A glutamate sat on a helix near the end of the target chain, its negative charge facing an arginine and a histidine of the antibody. The target was a winged helix-turn-helix transcriptional regulator from Gordonia, possibly just one domain of it, and the binder was an antibody Fv. All structures and changes in binding described here were computed, and none was measured.

The target: MTDRTTRDHAYLDSDLGFLLARGSATLSRATNAALVPVGLKVRAYSVLAAVCDEPDGATQRRLATTVGLDPSQIVALVDELEGRGLVVRTVDPADRRNKLISVTAEGIRLADKASRISAQVSAEHFPDVPAKDLATMRRVLRLLGE

The starting antibody: VH: EVQLQQSGPVLVKPGASVKISCKASGYDFTFFAMHWVRQSNGKSLEWIGRILPHNGSASYKHNFKDKASLTVDKSSSTAYMELHSLTSEDSAVYYCARFWLDYWGQGTTLTVSS VL: QAVVTQESALTTSPGETVTLTCRSSTGAALDDPFLNWVQEKPDHLFTGLIAGADVRLPGVPARFSGSLIGDKAALTITGAQTEDEAIYFCALNYNSERVFGGGTKLTVL

Computed backbone of the complex, before any changes:
């Protein structure tokens, strides 16, 4: 029996959860290496970008939900960004027990640079993928994160 | 320190094939694509293609699809470009460059002469 | 097909500010955010200066900066030095292919 070791299917090749995890790990390693010139890692960049997307400010709890991190990870990353003058904490005027995180002008400039680096790394990893397929992937991934 | 070291100059006759090497050091070879570029008589640069060492995925400028073949050897951190069916119009200096065009090899002069 | 246009030659003096430009037939800033600037010095010595239109690469002197101005990408040298005499290329992506400009020869007298 010459085909005993031949499989009719590959478990991981069709598993969306595995494919997403492996793809994310591959892109994150490359993006972390590419972000060295701007002094950020992917998670810090993701938090900074999330703050940029909140023009009226956001609580750390909201940022944690947006980027998919636990509360201790968010606190550490916001502390790092604040220490570099990229974000600020202010008292929420509607609830003085809360702090709102908002971006500085330098934070916006750095996020713009980091986003272009991230986009170039992504482009190098999808060399012959049509723009339509990438648009579909973005749309589907956004639905998953809601 | 990032370095890209290319193989030495090559003189061949029309119709031959040649394989140019580019050995990378000073970074993780698998993280970034390697691009190949040539500089012909004059100052113009022409992009040939790129390869991602992580999975061997290569893409080419449309007019180089039948001219060039890109491969990698991850164990030696070396990228290769094979050029086929050479003509005198392929005489140029050929470069490897890292994905941002930030670090370049020293160039490999190819002369195709009858 | 994208055509990437650069000034063929520019002359400046030490201490002056000079701006090199890069434009595609399809608009570099509109179609391709992945613009690179590369310096060629004698004996085929190529070095990257700028990635992502305005990210200065490690080891590149602070006098070099990248920007987008209207439909052009720009490389500005603030306080040019004699060692900046070189050929400068821009590169961008178009339809998943890298496209180089023709290069600008900068002379510093």
């Amino acid at each position: 029996m010459t085909d005993r070791t031949t499989r009719d299917h590959a478990y991981l090749d069709s598993d969306l959860g595995f494919l997403l995890a492996r793809g994310s790990a591959t892109l994150s390693r490359a993006t972390n290496a590419a972000l060295v010139p701007v002094g950020l890692k992917v998670r810090a960049y993701s938090v900074l970008a999330a703050v940029c997307d909140e023009p009226d400010g956001a609580t750390q709890r909201r940022l944690a939900t947006t980027v998919g991190l636990d509360p201790s990870q968010i606190v550490a990353l916001v502390d790092e960004l604040e220490g570099r003058g990229l974000v600020v904490r202010t008292v929420d005027p509607a609830d003085r027990r809360n702090k709102l995180i908002s971006v500085t002008a330098e934070g916006i400039r750095l996020a713009d640079k980091a986003s272009r680096i991230s986009a170039q790394v992504s482009a190098e990893h999808f060399p012959d993928v049509p723009a339509k397929d990438l648009a579909t992937m973005r749309r589907v991934l956004r639905l998953l994160g809601e | 320190e990032v370095q890209l070291q290319q193989s030495g100059p090559v003189l061949v006759k029309p119709g031959a094939s040649v394989k140019i090497s580019c050995k990378a050091s000073g970074y993780d070879f698998t993280f970034f694509a390697m691009h190949w570029v040539r500089q012909s008589n004059g100052k113009s640069l022409e992009w040939i293609g790129r390869i991602l060492p992580h999975n061997g995925s290569a893409s080419y400028k449309h007019n180089f699809k039948d001219k060039a073949s890109l491969t990698v050897d991850k164990s030696s951190s070396t990228a290769y470009m094979e050029l086929h069916s050479l003509t005198s119009e392929d005489s140029a200096v050929y470069y490897c460059a890292r994905f941002w065009l930030d670090y370049w090899g020293q160039g490999t002069t190819l002369t195709v002469s009858s | 097909q994208a055509v990437v246009t650069q000034e063929s030659a520019l002359t400046t003096s030490p201490g002056e500010t000079v701006t090199l430009t890069c434009r595609s037939s399809t608009g570099a800033a509109l179609d391709d955010p992945f613009l690179n600037w590369v310096q060629e010095k004698p004996d085929h010595l190529f070095t990257g200066l700028i990635a992502g239109a305005d990210v200065r690469l490690p080891g590149v002197p602070a006098r070099f900066s990248g920007s987008l101005i209207g439909d052009k990408a720009a490389l500005t040298i603030t306080g040019a030095q004699t060692e900046d005499e070189a050929i400068y290329f821009c590169a961008l992506n178009y339809n998943s292919e890298r496209v180089f400009g023709g290069g600008t020869k900068l002379t510093v007298l």

Antibody residues carry H: for the heavy chain or L: for the light chain and are numbered sequentially along each, while target residues have no prefix. At the start, H:R50 formed a salt bridge with that glutamate, E124, and H:H35 hydrogen-bonded to it. The site spanned two largely helical stretches, T26 to P37 and K113 to P127. Each step made one substitution in the baseline, the best design so far.

The first step, H:L52R in CDR-H2, came out far behind in the prediction. The leucine had rested against H125, and with arginine the antibody could no longer be placed confidently on the target. A long, charged side chain was probably a poor replacement for a compact nonpolar contact, even with an acidic residue nearby.

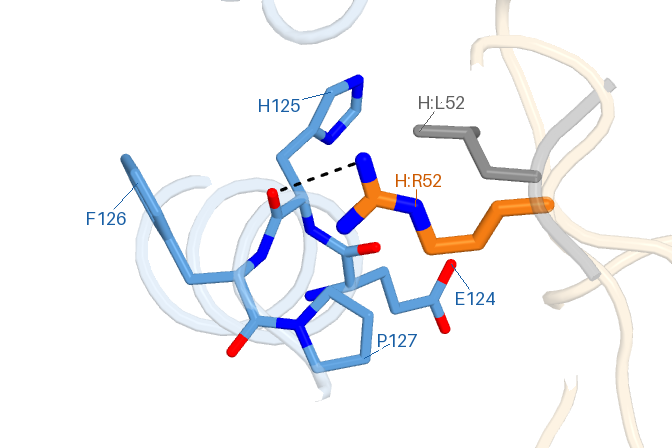
H:L52R near E124, H125 and P127, with the old side chain in gray, the new one in orange and target residues in blue. These views use one predicted model apiece and draw its polar contacts as dashes; a bond that most other predictions lack is treated as absent in the text.

H:F32Y, in CDR-H1, also left the design far behind the baseline. The phenylalanine had lain against A33 and A34, whereas the tyrosine variant gave no reliable model of the complex. Tyrosine adds only a hydroxyl, but alanine side chains offer it no hydrogen bond, so it may have been crowded or buried without a partner.

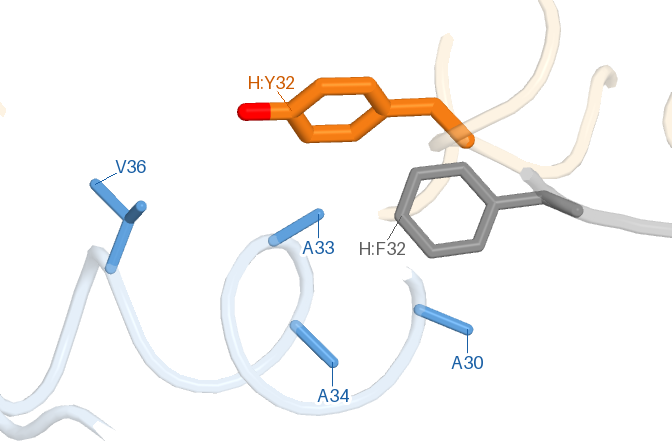
H:F32Y beside target residues A30, A33, A34 and V36.

With H:W52 in place of leucine, the substitution H:L52W, the prediction fell far behind again. The packing against H125 gave way to a complex with no dependable pose. Tryptophan is hydrophobic but much larger than leucine, which suggested that size and shape mattered here as well as charge.

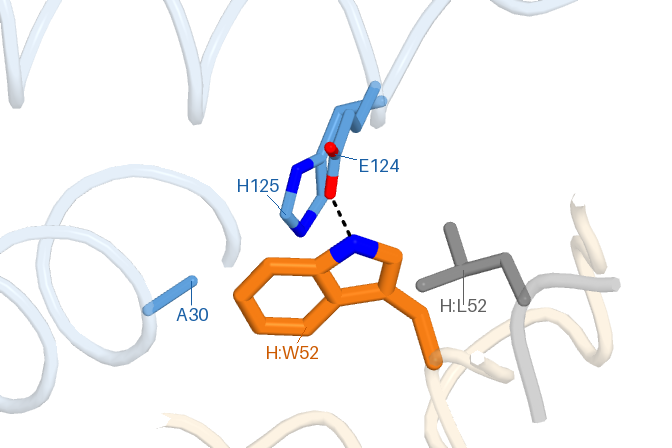
H:L52W with A30, E124 and H125 of the target.

H:W100L, in CDR-H3, came out about level with the baseline. Tryptophan had covered A34, P37, I117 and Q120, while leucine only grazed A34, I117 and Q120. Its neighbor H:F99 picked up a contact with V121, which may have made up for the lost surface.

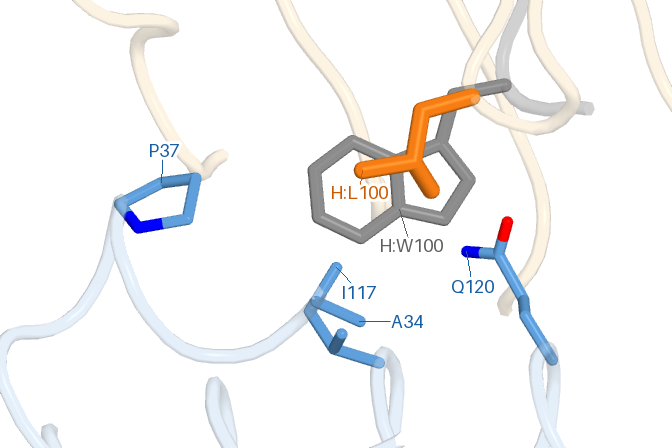
H:W100L among target residues A34, P37, I117 and Q120.

In CDR-L1, L:F34I made little difference to predicted binding. The ring had reached A119, Q120 and A123, and isoleucine kept only Q120. The alanine contacts apparently contributed little, and the starting design remained the baseline.

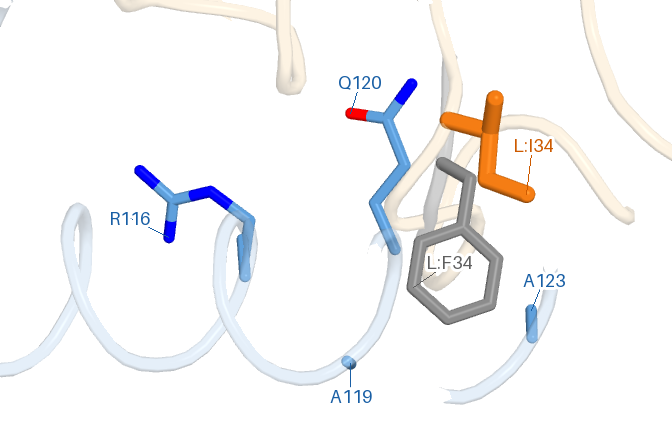
L:F34I with the target's R116, A119, Q120 and A123.

L:A29I, in the same loop, came out ahead in the prediction and became the new baseline. Neither alanine nor isoleucine held a steady contact with the target, but the antibody settled into a shifted pose. H:L52 now reached E124, H:H54 reached H125, and H:N55 hydrogen-bonded to the E124 backbone. In exchange, H:H35 lost its hydrogen bond to E124, H:R50 left P127, and L:F34 left A123.

The benefit thus seemed indirect. The larger side chain may have changed how its own loop sat, although the contacts did not reveal how. Every later variant carried L:A29I.

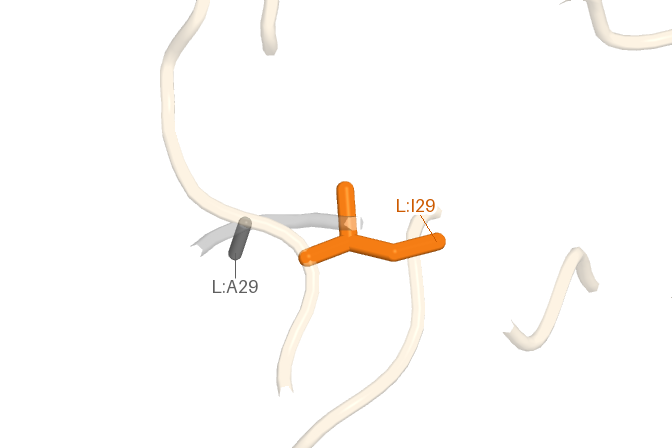
L:A29I, with the old binder laid onto the new pose and no target residue close enough to draw.

H:F31D, in CDR-H1, landed far behind this baseline. Phenylalanine had spread over R29, A30 and A33. Aspartate instead formed a salt bridge with R29, as did H:D28, but the newly gained CDR-H2 contacts with E124 and H125 disappeared. Charge pairs on a surface compete with water, and here they apparently could not repay the loss of the ring's packing and the contacts that went with it.

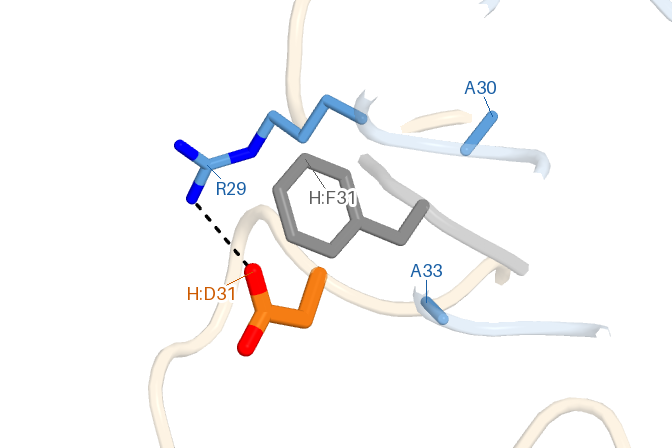
H:F31D next to R29, A30 and A33 of the target.

The prediction put L:D32Q, in CDR-L1, far behind as well. In the baseline the aspartate had formed a salt bridge with R116, and with glutamine no trustworthy pose emerged. Glutamine can make hydrogen bonds but is neutral and longer, so the negative charge may have helped to position the light chain.

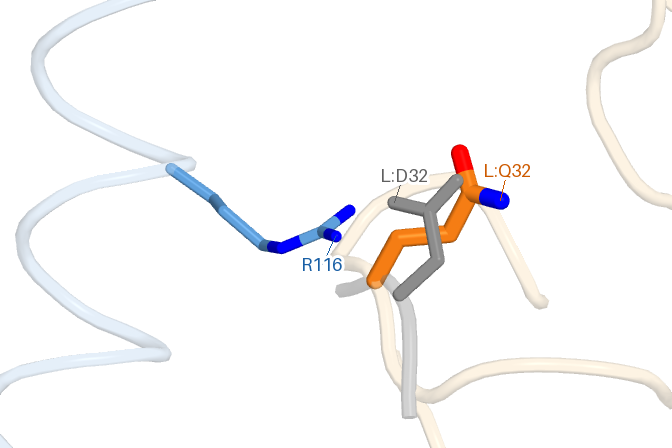
L:D32Q and the target's R116, with the variant laid onto the earlier design's pose.

L:P58R, in CDR-L2, came out behind. By this point the proline only brushed V36, and arginine found no lasting partner. So light a contact hardly explained the result. Proline's rigidity may have supported the loop, or the added positive charge may have been unwelcome.

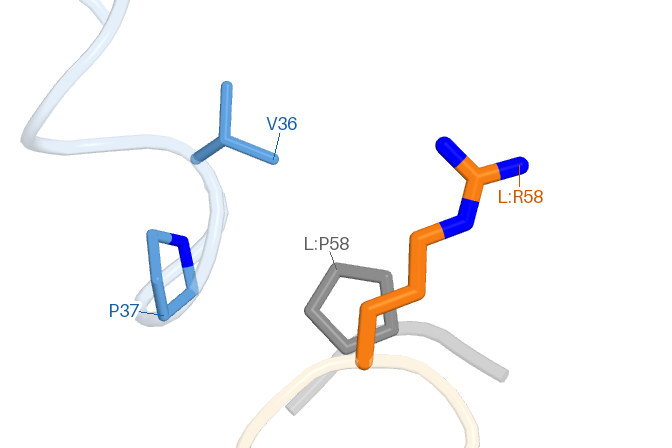
L:P58R near target residues V36 and P37.

Back in CDR-H2, H:H54S trailed the baseline in the prediction. Histidine had touched both stretches of the site, at T26 and H125, while serine scarcely reached H125. H:L52 also lost its packing on E124, and H:N55 and H:W100 lost their hydrogen bonds to the backbones of E124 and A34. H:R50 gained a hydrogen bond to the E124 backbone, evidently without making up the difference. The histidine ring seemed to steady the interface beyond its own contacts.

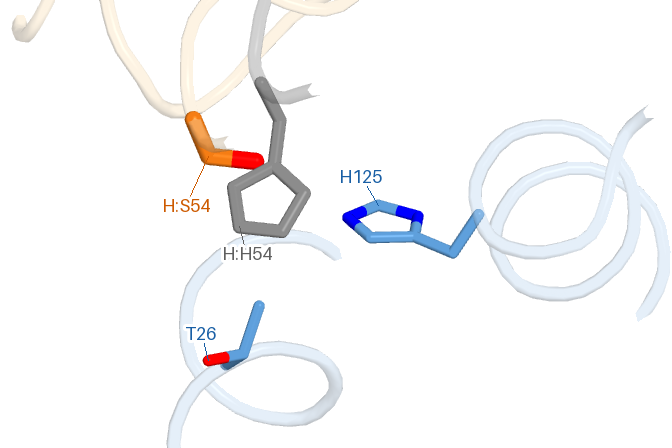
H:H54S with T26 and H125 of the target.

L:V55I, in CDR-L2, moved the design ahead in the prediction and joined L:A29I in the baseline. Valine had nestled against P37, V38 and K113, and isoleucine kept the same partners. Proline, valine and the hydrocarbon stem of lysine can together form a nonpolar patch, and one extra carbon plausibly filled it more snugly.

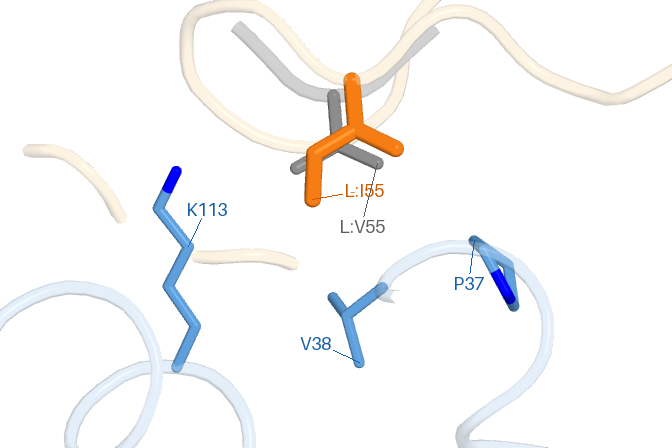
L:V55I among target residues P37, V38 and K113.

H:F99S, in CDR-H3, came out far behind the updated baseline. The phenylalanine had contacted A34, Q120 and E124, linking the two sides of the site. With serine, the placement of the antibody became uncertain, probably because a small polar side chain left a gap in the middle of the interface.

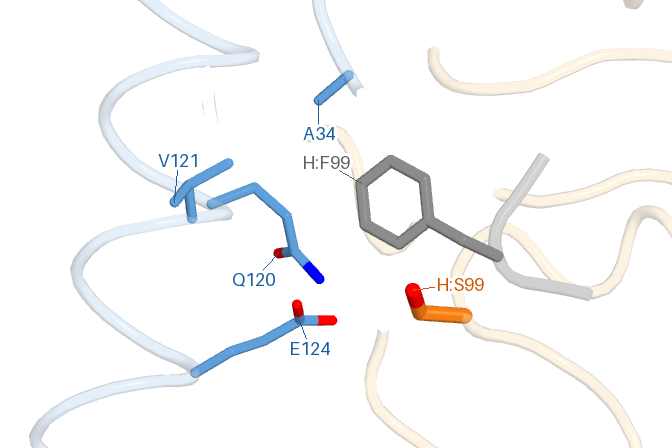
H:F99S with the target's A34, Q120, V121 and E124.

L:N93W, in CDR-L3, finished roughly even. Asparagine had made no consistent contact, whereas tryptophan leaned on Q120. Elsewhere, H:R50 gained packing against E124 and L:F34 against R116, while H:F99 lost A34. The added contacts brought no clear predicted gain, and the substitution was not kept.

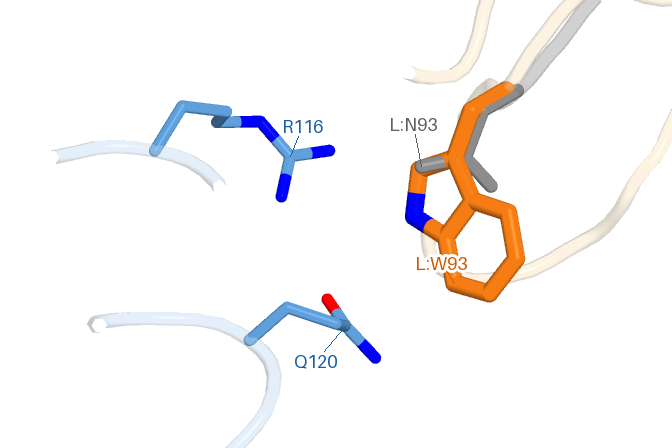
L:N93W beside R116 and Q120 of the target.

H:F31Y left the prediction essentially unchanged and was not carried forward either. Tyrosine still lay against R29 and A33, though no longer A30. Set beside the aspartate result, this suggested that the ring was what mattered at this CDR-H1 position. It also showed that a hydroxyl could be tolerated here despite being costly next door at H:F32.

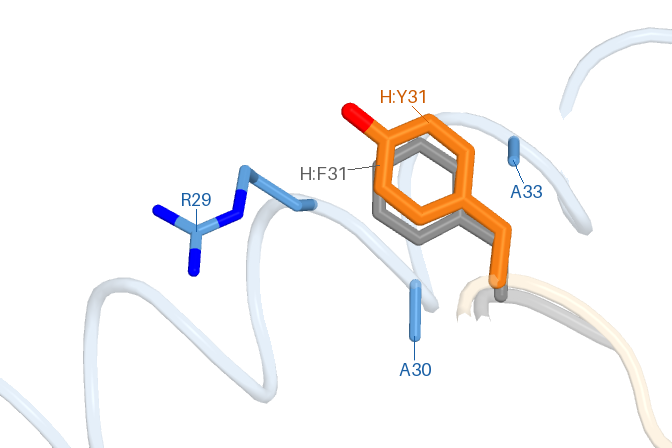
H:F31Y with target residues R29, A30 and A33.

H:L52E, in CDR-H2, came out behind in the prediction. Leucine had packed against E124 and H125. Glutamate still touched E124 but lost H125 and brought two negative charges close together, which probably cost it through repulsion. Leucine had now outdone a positive, a negative and a bulky aromatic replacement.

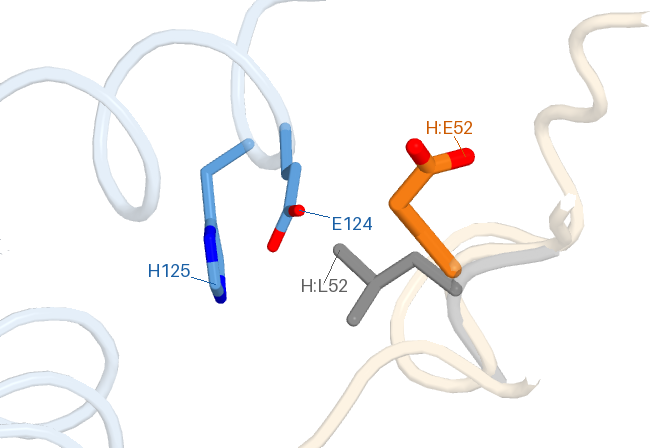
H:L52E next to the target's E124 and H125.

The best design overall was L:A29I + L:V55I, which came out far ahead of the start in predicted binding and had a confidently modelled interface.

Its sequence: VH: EVQLQQSGPVLVKPGASVKISCKASGYDFTFFAMHWVRQSNGKSLEWIGRILPHNGSASYKHNFKDKASLTVDKSSSTAYMELHSLTSEDSAVYYCARFWLDYWGQGTTLTVSS VL: QAVVTQESALTTSPGETVTLTCRSSTGAILDDPFLNWVQEKPDHLFTGLIAGADIRLPGVPARFSGSLIGDKAALTITGAQTEDEAIYFCALNYNSERVFGGGTKLTVL

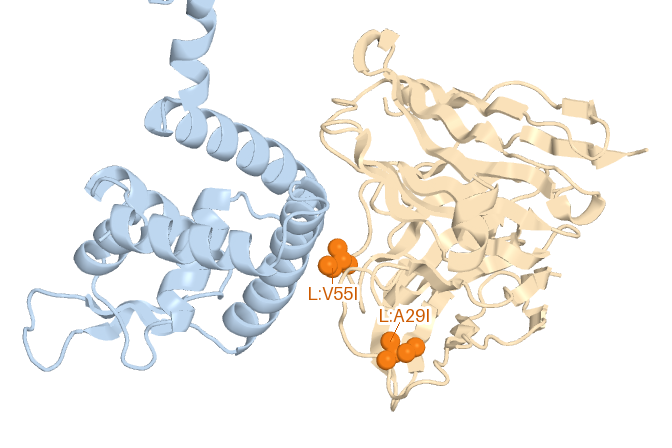
The whole final complex, with the target in pale blue, the binder in pale orange and the side chains changed by L:A29I + L:V55I as orange spheres.

What the predictions favored against this target was, first, aromatic packing from the heavy chain. That meant phenylalanine or tyrosine at H:31 over R29 and A33, phenylalanine at H:32 against A33 and A34, and phenylalanine at H:99 between A34, Q120 and E124. Around E124 and H125, they favored a medium-sized nonpolar leucine at H:52 and a histidine at H:54. The salt bridge from H:R50 and the hydrogen bond from H:N55 completed the modelled hold on E124, although neither position was varied.

On the light chain, they favored isoleucine at L:55 against P37, V38 and K113, isoleucine at L:29 away from direct contact, and aspartate at L:32. The untested L:D31 and L:D54 paired with K113 in the final model. H:100, L:34 and L:93 each tolerated the one replacement tried.

The predictions argued against trading the rings at H:31, H:54 or H:99 for small polar or acidic side chains, adding a hydroxyl at H:32, putting charge or bulk at H:52, neutralizing L:D32, or replacing L:P58 with arginine. On the whole, they favored keeping the existing packing and modestly enlarging nonpolar side chains at L:29 and L:55.